# A nanobody against a Pseudonocardia P-II protein

The surface this nanobody covers is a helix and a neighboring loop on a P-II family nitrogen regulator from Pseudonocardia. It mixes acidic, basic and hydrophobic side chains. Nothing here comes from an assay: the structures and all effects on binding are a model's predictions.

Target sequence: MKLVSAVIAPERFAAVREALRTFADLGLTVTEVFERDRSGRHEEVYRGRHVQVDVSPGVRMEIVAPDGDAADLVHIIARVAAGQPGDGRVWVCPVEAMVRVRTGERGVDAL

Starting nanobody: QVQLVESGGGLVQPGRSLRLSCAASGYTLSDYPTAWYRQAPGKQRELVASIRTSGRTYYADSVKGRFTISRDNGKNTVYLQMNSLKPEDTAVYYCNVNGNDYWGQGTQVTVSS

Backbone model:
């Protein structure tokens, strides 16, 4: 099993979600994040002031998948998230163990 | 952009078979997860079968045991073998790679007595 993780622009999330939905019925965990990115500093309005900030909102996506699906998931996310406006990163980690809380199923059976 | 062309549809009686073809130009299909979808009038497009880059396959419950997806890398073509066709299989069939926004015209499959 692999954990496929990404942080993408919020504006690209709907397109990426749809591409993933039509690929497989896999669980998707979504987290709103702020990322210090390479695009540099920008201004935001905070309590009526213009302030310089070095973080931007992003969407973190996490999918645990069979090994045979991981490369396809990386490819889909990278391609679809690259649309306008878009940037992000996708990475893969091995998953040593997984248990489905409701059923006690283990490994790939817990998917 | 990926350009995909579907073919092989037709009018057939229940219980018969059809083989759909999905040919790509400008892209190598073995590098993309490729799938067949179908859309009946008034319904949403649904996933029918998928082949991963690894060769692993997936089927919707409604077609398991009757349909087979395959890929011929030498011809850069993905196929859908549809056996034991039912009237409920009547739809326009599309192939696409996941995440591609451009859909072809599809190929009509009509199953009627």
């Amino acid at each position: 099993m692999k954990l496929v993780s990404a942080v993408i622009a919020p504006e690209r999330f709907a397109a990426v979600r749809e591409a993933l939905r039509t690929f497989a019925d896999l669980g998707l965990t979504v987290t709103e994040v702020f990322e210090r990115d390479r695009s540099g500093r920008h201004e935001e309005v905070y309590r009526g002031r213009h302030v310089q900030v070095d973080v931007s909102p992003g969407v973190r996506m996490e999918i645990v998948a069979p090994d045979g699906d991981a490369a396809d998931l990386v490819h889909i996310i990278a391609r679809v998230a690259a649309g306008q406006p878009g940037d992000g990163r996708v990475w893969v980690c091995p998953v040593e163990a997984m248990v489905r809380v409701r059923t006690g199923e283990r490994g790939v059976d817990a998917l | 952009q990926v350009q995909l062309v579907e073919s092989g549809g037709g009018l057939v009686q229940p219980g018969r078979s059809l083989r759909l073809s999905c040919a790509a130009s400008g892209y190598t299909l073995s590098d993309y997860p490729t799938a067949w979808y179908r859309q009946a009038p008034g319904k949403q497009r649904e996933l029918v079968a998928s082949i991963r880059t690894s060769g692993r396959t997936y089927y919707a419950d409604s077609v398991k045991g009757r349909f087979t997806i395959s890929r011929d890398n030498g011809k850069n073509t993905v196929y859908l073998q549809m056996n034991s066709l039912k009237p409920e299989d009547t739809a326009v069939y599309y192939c696409n790679v996941n995440g591609n926004d451009y859909w072809g015209q599809g190929t009509q499959v009509t199953v009627s007595s």

Numbering runs sequentially along each chain, without an antibody scheme. The target's helix presents G68, D69, D72, H75, I76, R79 and V80, and its loop R21, T22, F23 and D25. The binder meets them with its three variable loops, CDR1 to CDR3, and a little framework. All substitutions are in the binder. Each mutant is made from and compared with the baseline, the best design so far.

## T53V+S54M

In CDR2, T53 hydrogen-bonds to target D72 through both side chain and backbone, while S54 only grazes target G68. The mutant is predicted to bind much worse. It has no reliable modelled pose. Valine keeps threonine's shape but lacks its hydroxyl, a plausible cost beside a carboxylate, although methionine may be equally responsible.

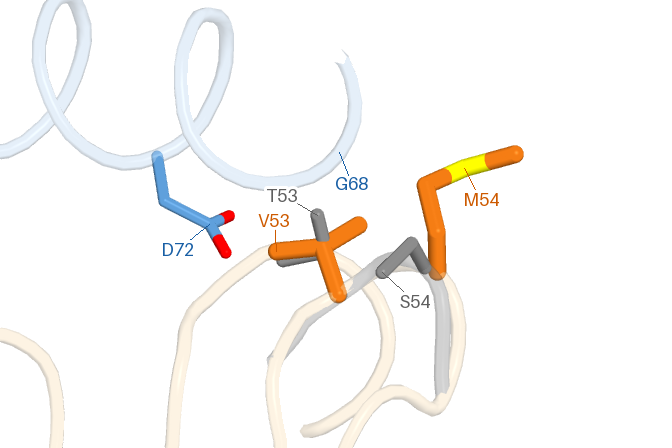
T53V+S54M laid onto the baseline pose near target G68 and D72, with old side chains gray, new ones orange and target residues blue. In every panel, a dashed line is a polar contact in that particular model; the text follows the consensus of the predictions, so the two can differ.

## T53Y+V97Q

T53, the partner of target D72, changes along with CDR3 residue V97, which brushes target R79. Binding is predicted to be far weaker, and the model cannot place the binder with confidence. Tyrosine has a hydroxyl, but probably holds it too far out to replace threonine's. The glutamine's share is unknown.

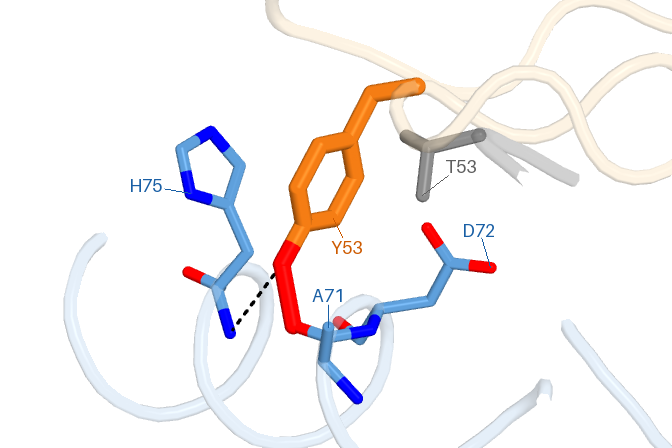
T53Y near target A71, D72 and H75.

## P33Q+R52I

P33 in CDR1 rests against target F23, D72 and I76. R52 in CDR2 lies against target F23, hydrogen-bonds to its backbone and forms a salt bridge with target D69. This pair is computed to be unfavorable. No dependable pose emerges, but isoleucine can supply neither of arginine's polar interactions, which may explain the loss.

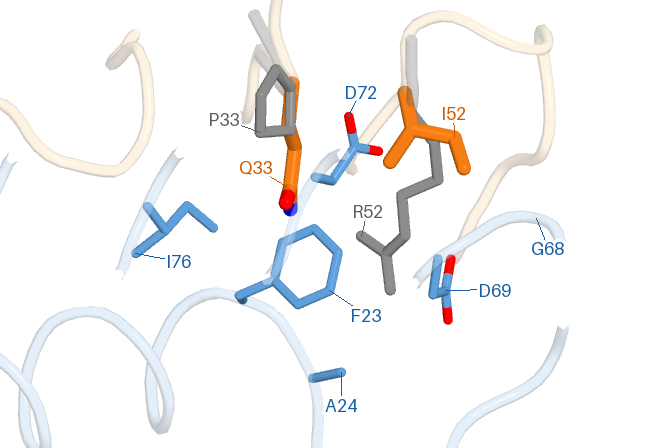
R52I and P33Q laid onto the baseline pose near target F23, D69, D72 and I76.

## R52H+T53I

These neighbors bind the target's D69 and D72, respectively. The mutant is expected to be a much weaker binder, and its placement is uncertain. Histidine is shorter than arginine and mostly neutral, and isoleucine has no hydroxyl, so both aspartates probably lose a partner.

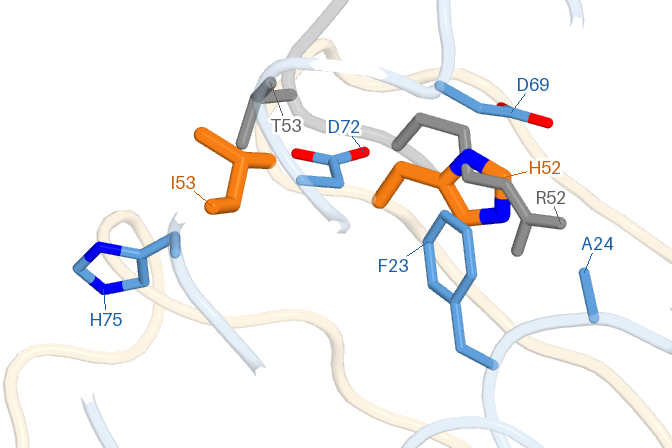
R52H and T53I near target F23, D69 and D72.

## N98H

N98 in CDR3 hydrogen-bonds to the side chain and backbone of target T22, touches target F23 and I76, and bonds through its own backbone to target R79. Predicted binding is about the same, so the baseline stands. Histidine keeps the F23 and I76 contacts without the hydrogen bonds, while binder N100 gains a bond to R79. These changes may offset each other.

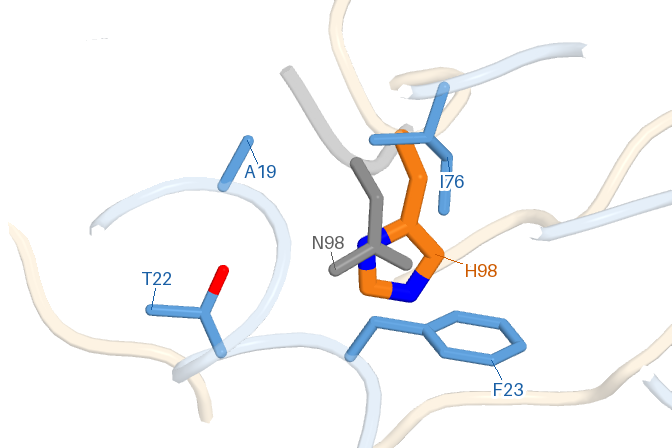
N98H near target T22, F23 and I76.

## P33F

P33 sits against target F23, D72 and I76. Phenylalanine here is computed to be roughly neutral and is not kept. It touches F23 and D72 and, having the backbone NH that proline lacks, hydrogen-bonds to D72. Binder G99 gains a backbone bond to target R79, but binder N98 lets go of target T22, suggesting an even trade.

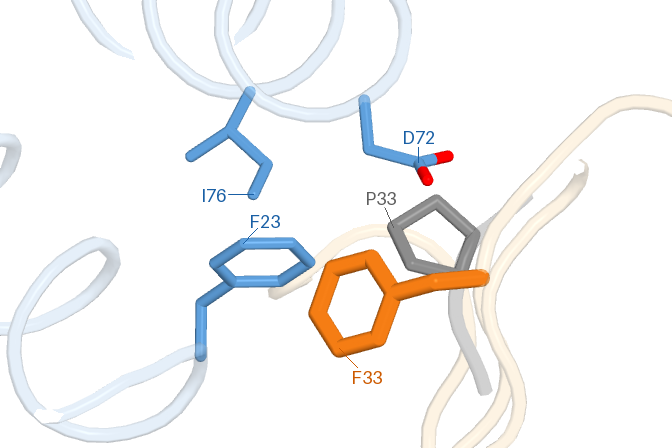
P33F near target F23, D72 and I76.

## R52M+T53D

R52 pairs with target D69 and T53 with target D72. The mutant is predicted to bind far more weakly. No trustworthy complex is found. Removing a positive charge and adding a negative one beside these aspartates probably turns attraction into repulsion.

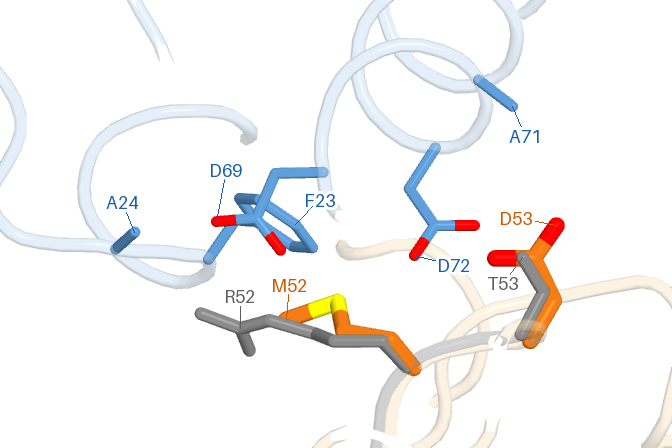
R52M and T53D laid onto the baseline pose near target F23, D69 and D72.

## P33Y+V97L

P33 contacts target F23, D72 and I76, whereas V97 just reaches target R79. Together the substitutions are predicted to bind worse, leaving the pose unresolved. Since phenylalanine is tolerated at 33, an aromatic ring alone is an unlikely cause. Tyrosine's hydroxyl, the leucine or their combination could be responsible.

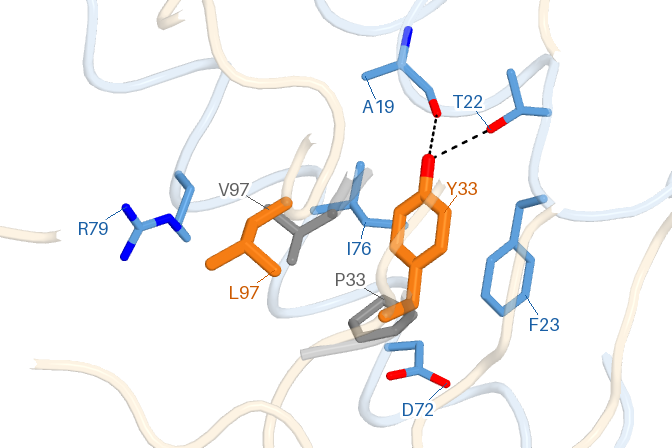
P33Y and V97L near target F23, D72, I76 and R79.

## S54N+G99L

S54 lightly contacts target G68, and G99 in CDR3 skims target A19, R79 and V80. The result is expected to be a weaker binder, with no settled position on the target. Both substitutions enlarge small residues close to the surface, so either may cause crowding.

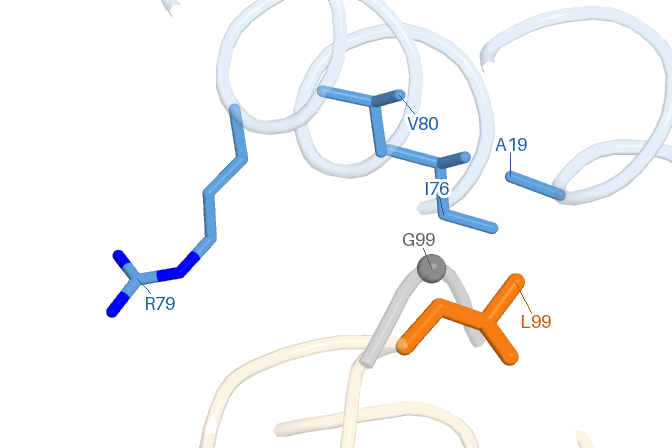
G99L near target A19, I76, R79 and V80.

## N98L

N98 hydrogen-bonds to target T22 and R79 and touches target F23 and I76. With leucine, the nanobody is predicted to bind much more tightly, and this mutant becomes the baseline.

The pose shifts. L98 lies against I76 and makes a backbone hydrogen bond to target H75. Binder P33 trades F23 for H75, framework L47 meets T22, and binder R52 moves its hydrogen bond from the backbone of F23 to that of T22. Removing a polar side chain from a hydrophobic patch may let the whole binder settle more favorably.

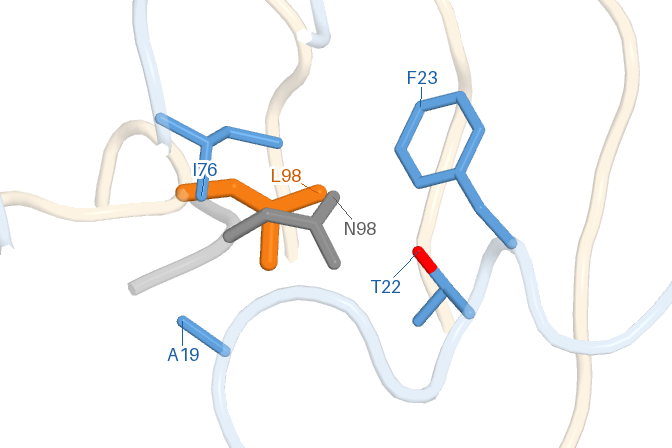
N98L near target T22, F23 and I76.

## S54L

In the new baseline, S54 makes only glancing contact with target G68 and D69. This single substitution is computed to be strongly unfavorable, and no credible pose remains. Serine's small size or polarity may be needed at this acidic end of the helix. A residue with little contact is not necessarily free to change.

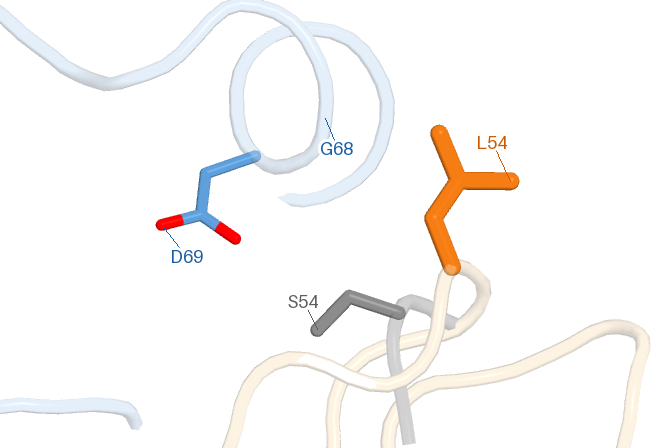
S54L near target G68 and D69.

## S54I+N100S

S54 borders target G68 and D69, and N100 in CDR3 hydrogen-bonds to target R79. The mutant is predicted to bind far worse. Its position is undetermined. Isoleucine probably shares leucine's difficulty at 54, though the shorter serine at 100 could also lose its reach to R79.

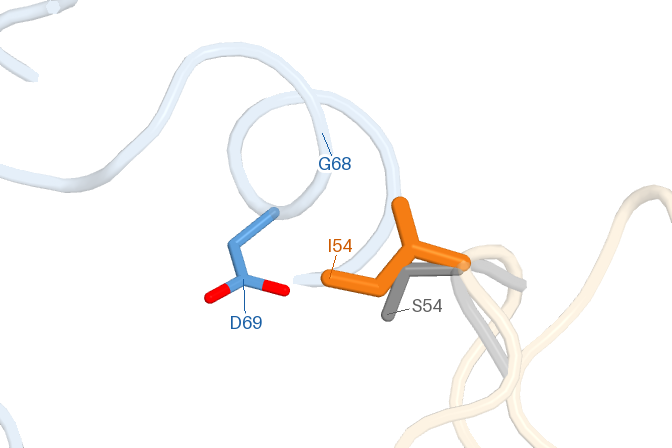
S54I laid onto the baseline pose near target G68 and D69.

## G99Q

G99 lies lightly against target R79 and V80. Glutamine is expected to make a much weaker binder. It contacts R79 and bonds to it through the backbone, and binder R56 gains a salt bridge with target D69. However, binder P33, V97 and L98 lose their contacts with target H75. These exchanges do not clearly explain so large a loss; the loop may need glycine's compactness or backbone freedom.

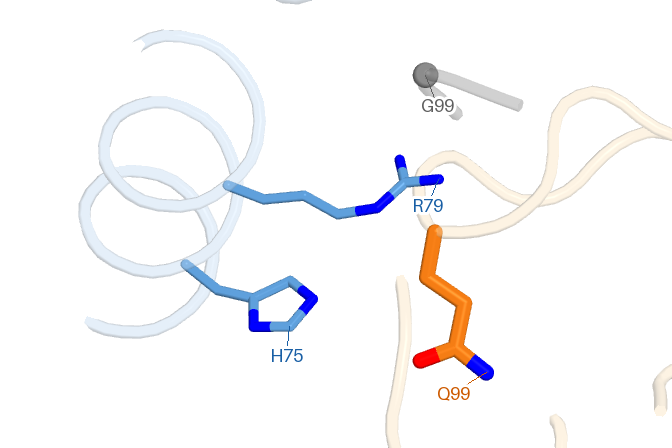
G99Q near target H75 and R79, with the old binder laid onto the new pose.

## L98G+N100I

L98 touches target I76 and bonds through its backbone to target H75, while N100 bonds to target R79. The mutant is predicted to bind about as well as the baseline, which is retained. In a shifted pose, G98 scarcely reaches target T22 and I76, I100 leans on R79, and binder P33 returns to target F23. The new contacts may compensate, or shedding asparagine at 98 may matter more than having leucine there.

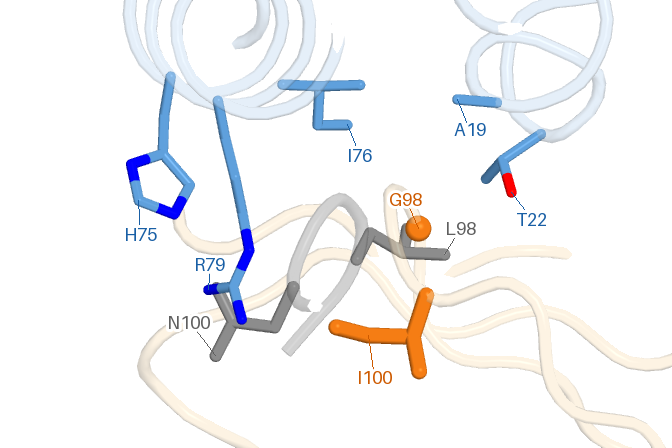
L98G and N100I near target T22, H75, I76 and R79.

## P33H+R52M

P33 now contacts target D72, H75 and I76. R52 forms salt bridges with target D25 and D69, touches target F23 and bonds to the backbone of target T22. The pair is computed to be highly unfavorable, with no convincing pose. Methionine preserves much of arginine's length but none of its charge, a likely cost, though histidine's effect cannot be separated.

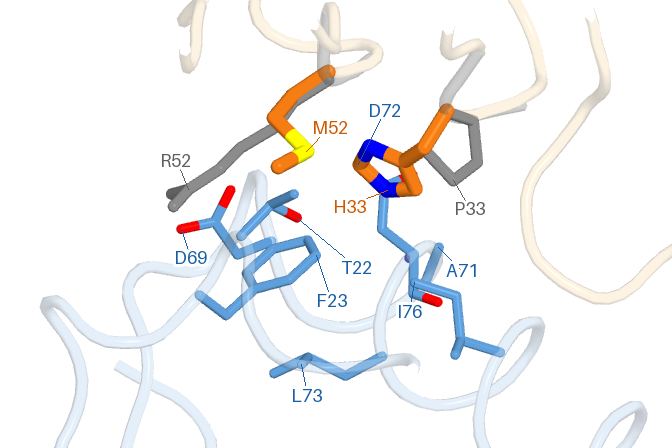
R52M and P33H laid onto the baseline pose near target T22, F23, D69, D72 and I76.

## G99R

G99 has only faint contact with target R79 and V80. The arginine mutant is predicted to bind more weakly. R99 makes a backbone bond to R79, but the pose shifts and binder P33 leaves target H75 and I76. Charge repulsion may contribute, yet neutral glutamine fares worse still, pointing to the loss of glycine as the common problem.

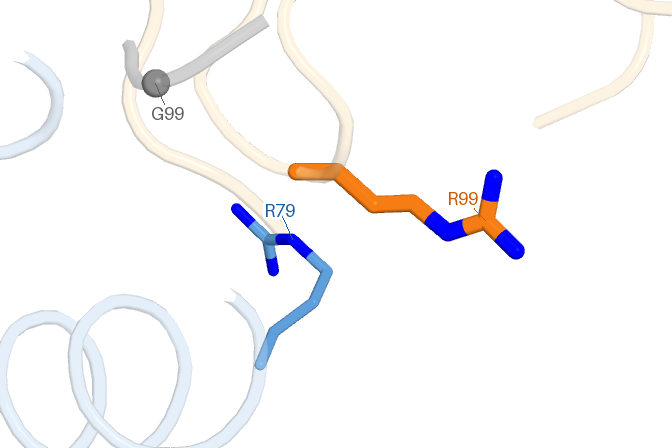
G99R near target R79, with the old binder laid onto the new pose.

## P33A+Y58N

P33 rests on target D72, H75 and I76, and Y58 in CDR2 on target T22. This mutant is predicted to bind better and becomes the baseline. A33 touches D72 and donates a backbone hydrogen bond to it. N58 hardly reaches T22, and binder V97 and L98 lose their contacts with H75. Alanine may offer the bond seen with phenylalanine without the bulk, but neither substitution is tested alone.

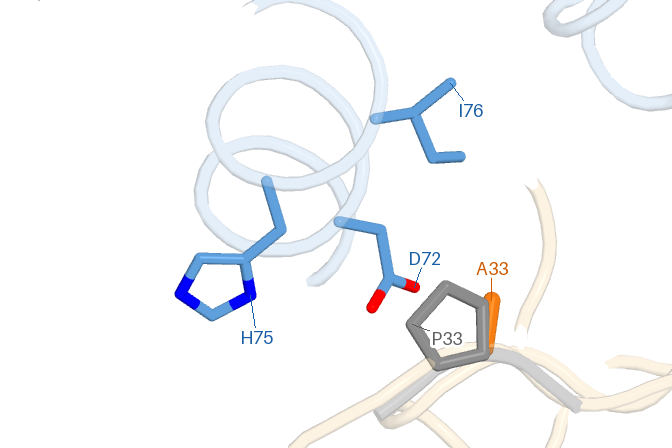
P33A near target D72, H75 and I76.

## S50V+T53F

In CDR2, S50 contacts target T22, and T53 still hydrogen-bonds to target D72. Much weaker binding is predicted, and the model finds no secure placement. Both positions lose a hydroxyl. The result fits a need for threonine at 53, although valine may add its own penalty.

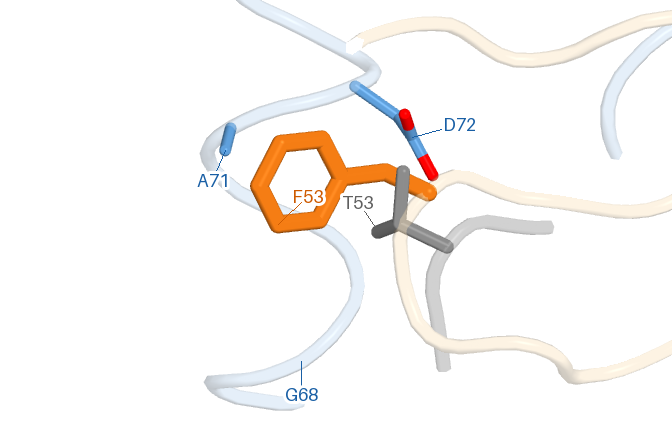
T53F near target G68, A71 and D72.

## T34V+N100D

T34 in CDR1 has no persistent target contact, and N100 by now only grazes target R79. The mutant is expected to be a stronger binder, and both substitutions are kept. D100 forms a salt bridge with R79 and a hydrogen bond to target H75, while V34 stays out of contact. Charge complementarity is the likely reason, though valine could help indirectly by shaping CDR1.

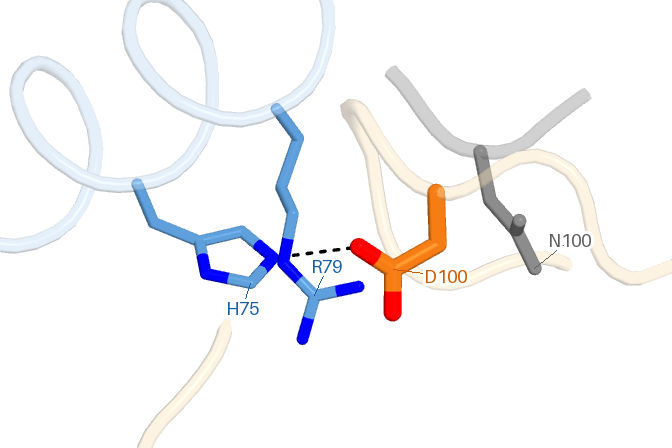
N100D near target H75 and R79.

## What this target wants from a binder

The best design overall carries P33A+T34V+Y58N+N98L+N100D. It has a confidently modelled interface and is predicted to bind far better than the starting nanobody.

Final sequence: QVQLVESGGGLVQPGRSLRLSCAASGYTLSDYAVAWYRQAPGKQRELVASIRTSGRTNYADSVKGRFTISRDNGKNTVYLQMNSLKPEDTAVYYCNVLGDDYWGQGTQVTVSS

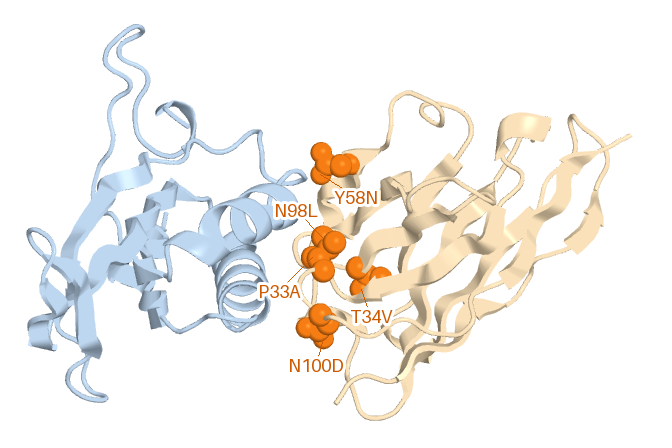
The final complex, with the target pale blue, the binder pale orange and side chains that differ from the start as orange spheres.

At the acidic part of the site, the predictions favor positive charge and hydrogen-bond donors. Binder R52 bridges target D25 and D69, with binder R56 also pairing with D25. Target D72 accepts bonds from binder T53 and from the backbone of a small residue, A33. Every mutant replacing R52 or T53 is predicted to bind worse, though each carries a second substitution.

Farther along the helix, the predictions favor a nonpolar residue at binder position 98, where leucine covers target I76 and gives the clearest gain from a single substitution. They also favor an acidic residue at 100, facing target H75 and R79, though that evidence comes from a pair. Binder Y32 against target H75 and framework L47 against target T22 complete the interface.

The predictions argue against removing the charge at binder position 52 or the short hydroxyl side chain at 53, putting a bulky hydrophobic residue at 54, or giving G99 a large side chain. Both S54 and G99 make little contact, yet appear to be best left small.